The site on this Streptomyces brevispora tetratricopeptide repeat protein posed a mixed chemical problem. Its largely helical surface was rich in arginines, with acidic residues among them and a nonpolar patch of leucine, alanine and tryptophan alongside. The binder, an antibody Fv, had to accommodate both the charges and the hydrocarbon.

Target sequence: MRPQDEGTADVPRARALLERHRGRSLRGLGRFEESRDRLGAALRYFRANGDTYNTARTLTDLAETWLDASDTAAARPLIEAAITTLSGQGAEYHVAHLRGMRERCLAEERGTG

Starting binder: VH: EVKLHQSGAELVNPGASVKISCKAPGYTSSYDPFEWVKQRPGHGLEWIGEIDPEYGITNYNEKFKDKATFTADTSSNTAYMQLSSLTSDDSAVYYCAKISFRYWGQGTTVTVSS VL: DIELTQSPSSMYASLGERVTITCKASQDIYNLLNWFQQKPGKSPKTLIYHATSLKDGVPSRFSGSGSGQDYSLIISSLEFEDMGIYYCLQAYGLTMTFGGGTKLELK

A model of the two together, with the target as the first chain:
Amino acid sequence: MRPQDEGTADVPRARALLERHRGRSLRGLGRFEESRDRLGAALRYFRANGDTYNTARTLTDLAETWLDASDTAAARPLIEAAITTLSGQGAEYHVAHLRGMRERCLAEERGTG
Amino acid sequence: EVKLHQSGAELVNPGASVKISCKAPGYTSSYDPFEWVKQRPGHGLEWIGEIDPEYGITNYNEKFKDKATFTADTSSNTAYMQLSSLTSDDSAVYYCAKISFRYWGQGTTVTVSS
Amino acid sequence: DIELTQSPSSMYASLGERVTITCKASQDIYNLLNWFQQKPGKSPKTLIYHATSLKDGVPSRFSGSGSGQDYSLIISSLEFEDMGIYYCLQAYGLTMTFGGGTKLELK
């Protein structure tokens, strides 16, 4: 018997999507710490529901909060984790976006060097 | 500093139940869950779980799912934790927190008599 | 559950010393880690959000660093009021977990 009954969240999918939307809005306002709080909640809910696709999309959103705050070191592991997951799912449009974010990290690191 | 207000200390008999309240100021965001934390002397901090007050959705640490029950009243911005079937292991200070632990309550001491 | 191993469990340090407290997670937690200070008889207080972000009002001698599984809280120059117990918390897993704590005492 799989232990899926344990750790399965009682949170509706709509709540996870709402938290991600709130996180994106807060990032747009430059409220990065609050944005990361909302995106972290979305991650927990998507992971609890076994939604690997939206987990990876939310890692992407989290990486963007770090990049917008100019912290490439915090962003890079998130980008790599999201690429790995979304490549395995054939999400080529989103993988191309993530590769662009990776290039942005490299460019910013060279510029600060 | 913003503080959550918790109900007062409880001295109770084994096997009883208690209900702890946690009131957030009216100007705090309604988006964030209330978090509950246990601290026994010498054991550090343990996360009990959380409740989303808007939807009533709960997430319990498996260790506490048969011990703790969360409820919330959005109109008063108050969360509640009921602890049931109390034993001496339940004697602890219980904290609530909100907005990703930015705001903490003062703690509620529960003492289960021997 | 994601385990956090906090080191050391206790330590003595002198005023003005640099203090480093570490927190190791059993898996990657992507900087979703907070640091708290707790003084005797008081509620915990948040020092650092998301591994590196200092909470408004916390002295700048506190900083956080790390990524992946390995995180540190740093006090650049210890002050008398910094004595207490320090905890890390991960908020990546479905079940949030605290480290075991580090008691910091004046030498």

Every structure and outcome described here came from a model's prediction, and none from an experiment. Numbering is sequential along each chain, with H: and L: marking the binder's heavy and light chains and target residues carrying no prefix. Each variant was made from, and compared with, the template, meaning the best design up to that point.

At the start, H:Asp52, H:Asp32 and H:Glu50 formed salt bridges with Arg15, Arg38 and Arg44, respectively, and H:Arg102 paired with Asp37. L:Tyr30 lay on the nonpolar patch, while the third light-chain loop, CDR-L3, ran past Arg44, Arg47 and Ala48.

## Variant 1: L:L94Q

Let's begin with L:L94Q, which was predicted to hurt binding. L:Leu94 had rested against Ala48, whose methyl group offers nothing to a polar amide. With glutamine there, no reliable pose emerged, so a poorer nonpolar match was only an inference. The starting design remained the template.

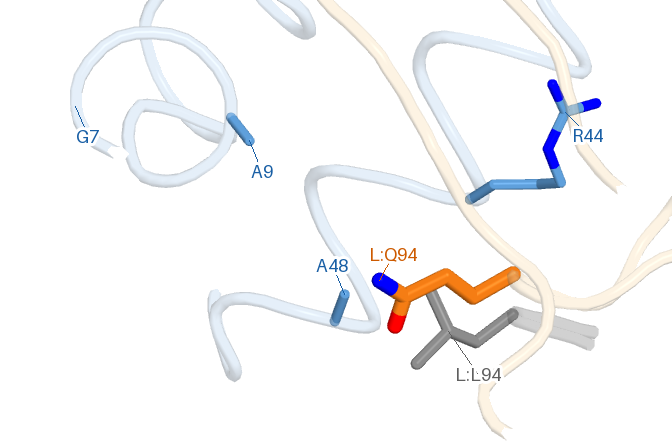
L:L94Q is shown near Ala9, Arg44 and Ala48, with the old side chain gray, the new one orange and target residues blue. In every panel, a dashed line is a polar contact in that particular model; the description keeps to bonds found in a majority of the models.

## Variant 2: H:I57T and H:S100T

With H:I57T and H:S100T together, predicted binding deteriorated. H:Ile57 in CDR-H2 had covered Val11 and Pro12, and H:Ser100 in CDR-H3 had sat against Asp37. Threonine offered less hydrocarbon at the first position and added a branch at the second. The variant could not be placed confidently, and either mutation might have been responsible. Both were dropped.

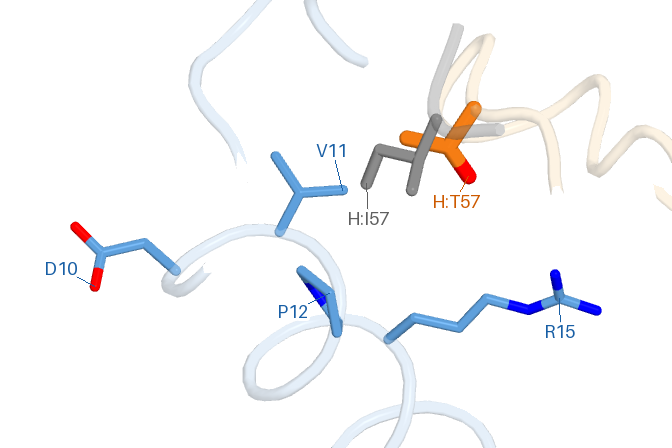
H:I57T is shown with Asp10, Val11, Pro12 and Arg15.

## Variant 3: H:Y55D

For H:Y55D, modelled affinity fell below the template's. The ring of H:Tyr55 in CDR-H2 had leaned on Arg15. Aspartate might seem a natural partner for arginine, but H:Asp52 already supplied that charge, and the mutation removed a broad packing surface. This was a plausible cost, although the pose was too uncertain to confirm it. Tyrosine stayed.

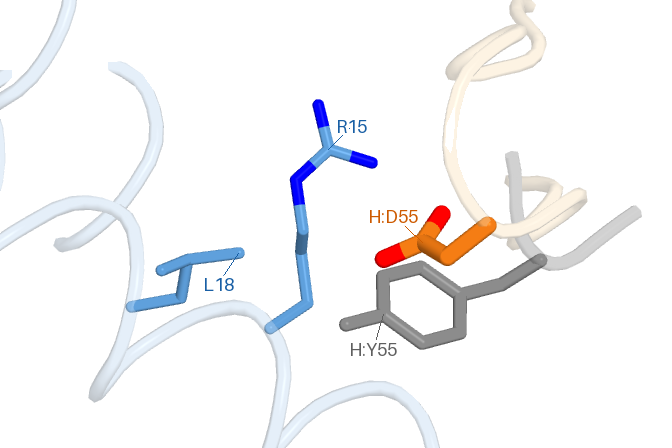
H:Y55D is shown with Arg15 and Leu18.

## Variant 4: L:Y30G

Next came L:Y30G, which was expected to weaken binding. L:Tyr30 in CDR-L1 had spread across Leu59, Leu78 and Ala81. Glycine has no side chain to cover that nonpolar surface and also loosens a loop, either of which could have mattered. No dependable pose was found, and the template stood.

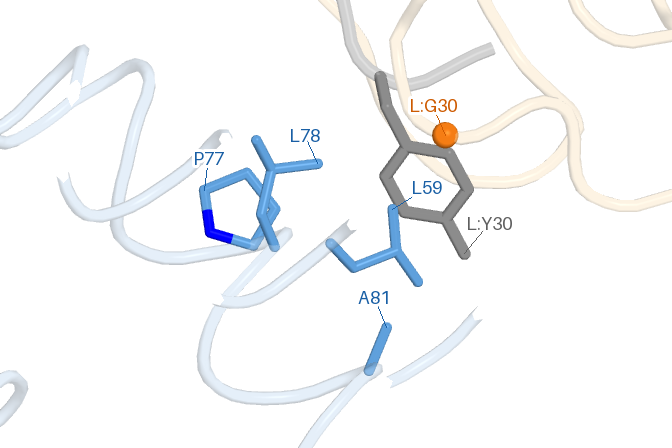
L:Y30G is shown with Leu59, Pro77, Leu78 and Ala81.

## Variant 5: L:Y92V

With L:Y92V, predicted binding improved greatly. L:Tyr92 in CDR-L3 had touched Leu43 and Arg47, hydrogen bonding to the arginine through both side chain and backbone. Valine kept only the backbone bond and the packing against Arg47.

Around it, however, L:Gln27 gained a hydrogen bond to Arg47, L:Tyr30 reached Leu43, and L:Ser67 met Pro77, although H:Tyr31 lost its backbone bond to Arg15. The smaller residue may have let its neighbors settle closer and take over the tyrosine's partners. This variant became the template.

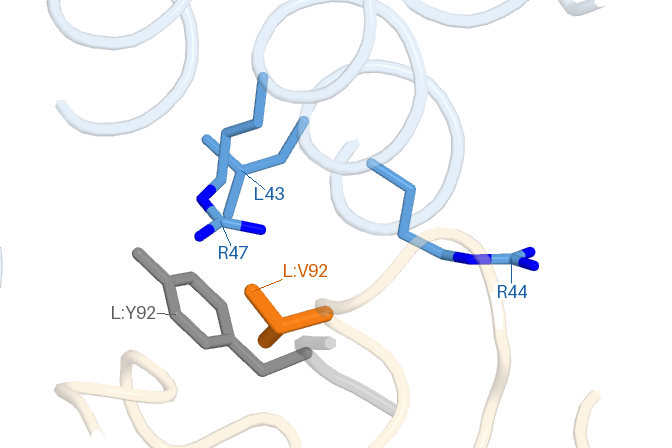
L:Y92V is shown with Leu43, Arg44 and Arg47.

## Variant 6: L:M96F

For L:M96F, computed affinity dropped sharply. L:Met96 in CDR-L3 had lain against Arg44. Phenylalanine met Leu29 instead, in a shifted pose that also separated L:Tyr30 from Ala81 and L:Ser67 from Pro77. A rigid ring probably could not fit where the flexible methionine had, and the mutation was discarded.

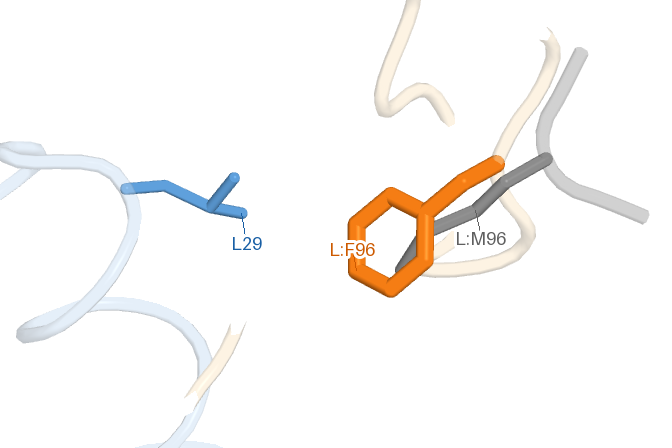
L:M96F is shown with Leu29, the old binder laid onto the new pose.

## Variant 7: L:S53G

Now consider L:S53G, which was predicted to hurt binding badly. L:Ser53 in CDR-L2 had only grazed Trp66 in the template. Glycine made no consistent contact, and L:Tyr30 slipped off Ala81. These small changes did not explain so large a loss, though extra loop flexibility might have contributed. Serine was kept.

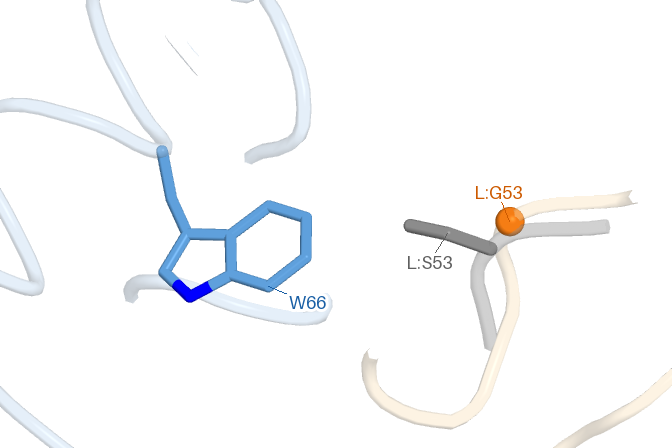
L:S53G is shown with Trp66.

## Variant 8: L:Y49H

With L:Y49H, modelled binding deteriorated. The framework residue L:Tyr49 had both packed against Glu33 and hydrogen bonded to it, whereas histidine kept only the bond. H:Arg102 gained a salt bridge to Glu33, and L:Tyr30 lost Ala81. The larger ring's packing seemed to matter more than the added ion pair, and the template was unchanged.

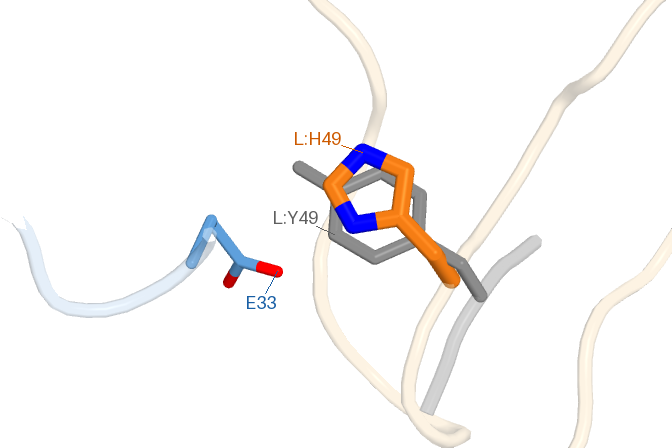
L:Y49H is shown with Glu33.

## Variant 9: L:V92K

For L:V92K, predicted affinity fell far below the template's. L:Val92 had nestled against Arg47 while its backbone bonded to it. Lysine put a long, positive side chain into this already positive region, so repulsion was a likely cause, though there was no trustworthy pose to check. Valine remained.

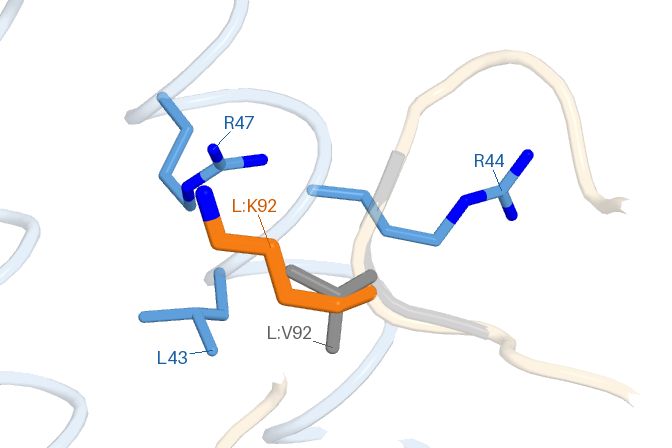
L:V92K is shown with Leu43, Arg44 and Arg47, the variant laid onto the earlier design's pose.

## Variant 10: L:A91L

Let's turn to L:A91L, which was predicted to help binding. At this CDR-L3 position, alanine and leucine alike only brushed Gly40 and Arg44, so direct contacts did not account for the gain. The larger side chain may have supported the loop from within the antibody. The mutation joined L:Y92V in the template.

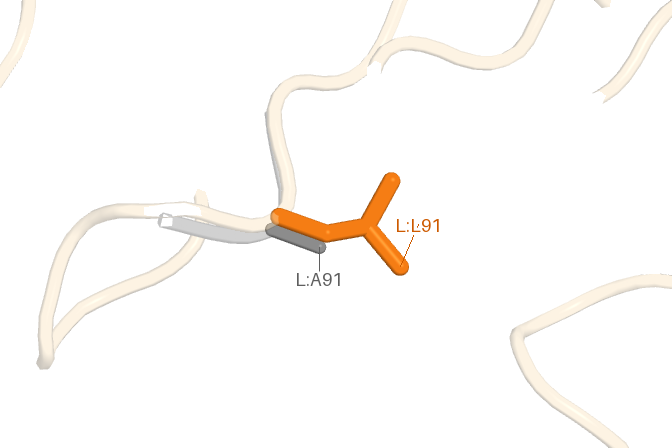
L:A91L is shown with no target residue close enough to be drawn.

## Variant 11: L:L94Q

With L:L94Q, now made in the updated template, computed binding deteriorated again. L:Leu94 had packed against Ala48 and made a backbone hydrogen bond to Arg44. Glutamine touched Ala48 and Ala9 but lost that bond, and H:Tyr31 came away from Arg38. An amide between alanines was probably a poor trade, and leucine was retained.

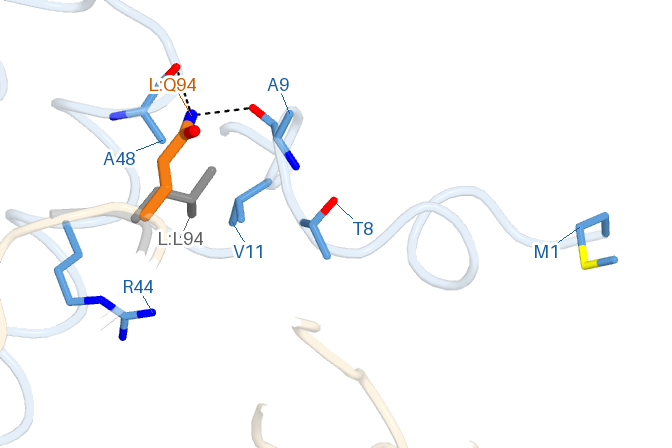
L:L94Q is shown with Ala9, Val11, Arg44 and Ala48 among the nearby target residues.

## Variant 12: H:D32L and L:N31L

For H:D32L with L:N31L, predicted affinity rose above the template's. H:Asp32 in CDR-H1 had by now only a glancing contact with Arg38, so little of its original salt bridge was left to lose, and leucine packed against that arginine. L:Asn31 in CDR-L1 had scarcely reached Ala74, whereas leucine covered Trp66, Ala74 and Leu78.

The pose shifted, bringing H:Tyr55 against Arg15 and breaking the backbone bond from L:Val92 to Arg47. Replacing underused polar groups with nonpolar packing plausibly helped, but neither mutation was tested alone. Both entered the template.

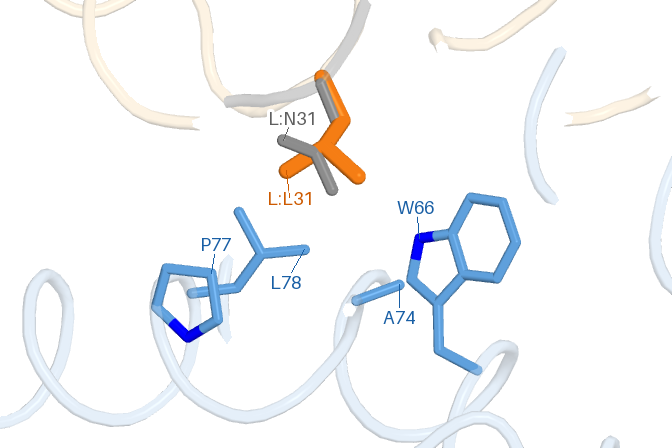
L:N31L is shown with Trp66, Ala74, Pro77 and Leu78.

## Variant 13: L:G93E

Consider next L:G93E, which left predicted binding about the same. Glutamate kept the backbone hydrogen bond that L:Gly93 in CDR-L3 had made to Arg44, but formed no salt bridge with it or with Arg47. Leu43 passed from L:Tyr30 to L:Val92, while L:Tyr30 regained Ala81 and L:His50 met Glu33. The added charge apparently went unused, and glycine stayed.

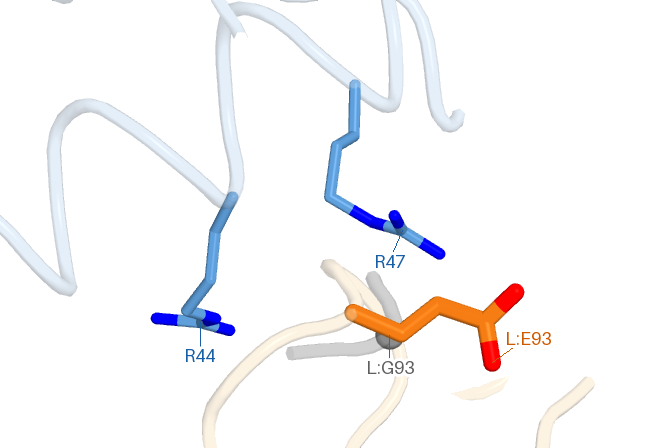
L:G93E is shown with Arg44 and Arg47.

## Variant 14: L:L91Y

With L:L91Y, modelled binding was essentially unchanged. Leucine had skimmed Gly40 and Arg44, and tyrosine skimmed only Arg44. The contacts of L:Tyr30 with Ala81 and L:His50 with Glu33 appeared again, without evident benefit. The result fitted the idea that this position benefited from bulk beyond alanine's, with no need for a ring. Leucine was kept.

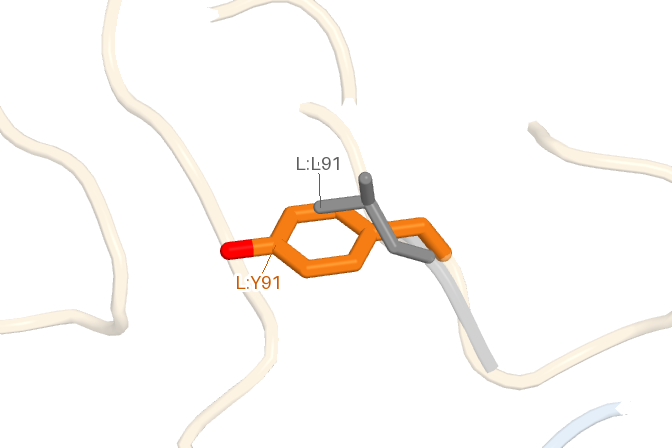
L:L91Y is shown with no target residue near enough to be drawn.

## Variant 15: L:M96A

For L:M96A, expected affinity stayed close to the template's. Alanine hardly reached Arg44, where methionine had packed, and L:Leu32 lost Gly40, while L:Tyr30 and L:His50 again picked up Ala81 and Glu33. Together with the phenylalanine result, this suggested that avoiding crowding mattered more here than touching Arg44. The template kept methionine.

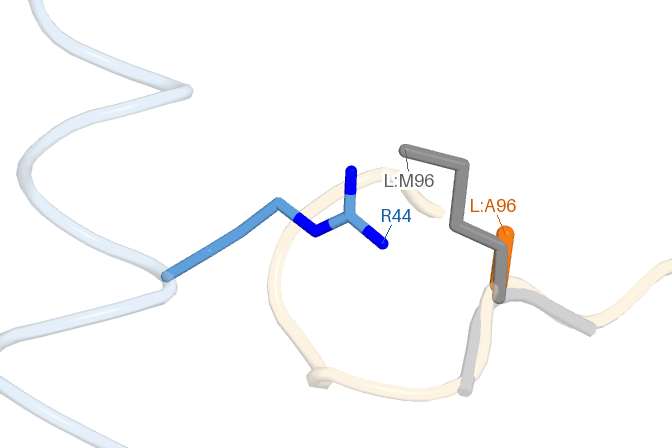
L:M96A is shown with Arg44.

## The resulting design

The best design overall was variant 12, carrying H:D32L, L:N31L, L:A91L and L:Y92V. It was predicted to bind far better than the starting design, and its interface was modelled with confidence.

Final binder: VH: EVKLHQSGAELVNPGASVKISCKAPGYTSSYLPFEWVKQRPGHGLEWIGEIDPEYGITNYNEKFKDKATFTADTSSNTAYMQLSSLTSDDSAVYYCAKISFRYWGQGTTVTVSS VL: DIELTQSPSSMYASLGERVTITCKASQDIYLLLNWFQQKPGKSPKTLIYHATSLKDGVPSRFSGSGSGQDYSLIISSLEFEDMGIYYCLQLVGLTMTFGGGTKLELK

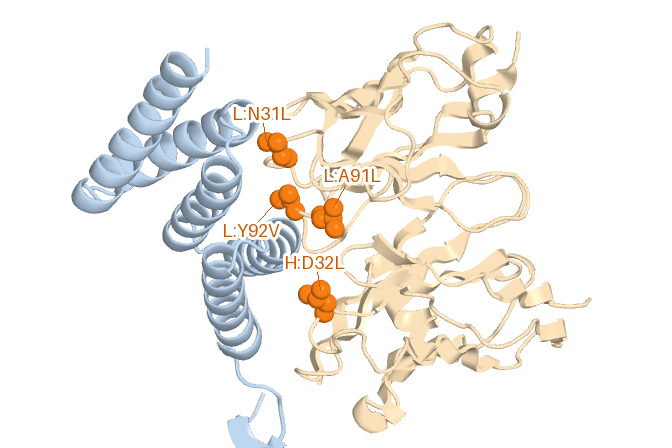
The whole final complex is shown with the target pale blue, the binder pale orange and side chains that differ from the start as orange spheres.

## What the target wanted

The predictions favored nonpolar coverage of the patch formed by Leu43, Leu59, Leu62, Trp66, Ala74 and Leu78, supplied by L:Tyr30, L:Leu31 and L:Leu32. The leucine at L:31 was supported only jointly with H:Leu32, which lay against Arg38. In CDR-L3 they favored compact valine at L:92 beside Arg47, leucine at L:94 against Tyr45 and Ala48, and leucine or tyrosine at L:91. Methionine or alanine served at L:96.

The charged surface was met by both ion pairs and packing. H:Glu50, H:Asp52 and H:Glu54 paired with Arg44, Arg15 and Arg22, and H:Arg102 and L:His50 engaged Asp37, though none of these positions was varied. Tyrosine was preferred at H:55 against Arg15 and at L:49 against Glu33, and H:Ile57 covered Val11.

The predictions argued against lysine at L:92, phenylalanine at L:96, glutamine at L:94, glycine at L:30 or L:53, and the paired threonines at H:57 and H:100. Nor did they reward adding an acid simply because an arginine was near: aspartate at H:55 weakened predicted binding, and glutamate at L:93 added nothing.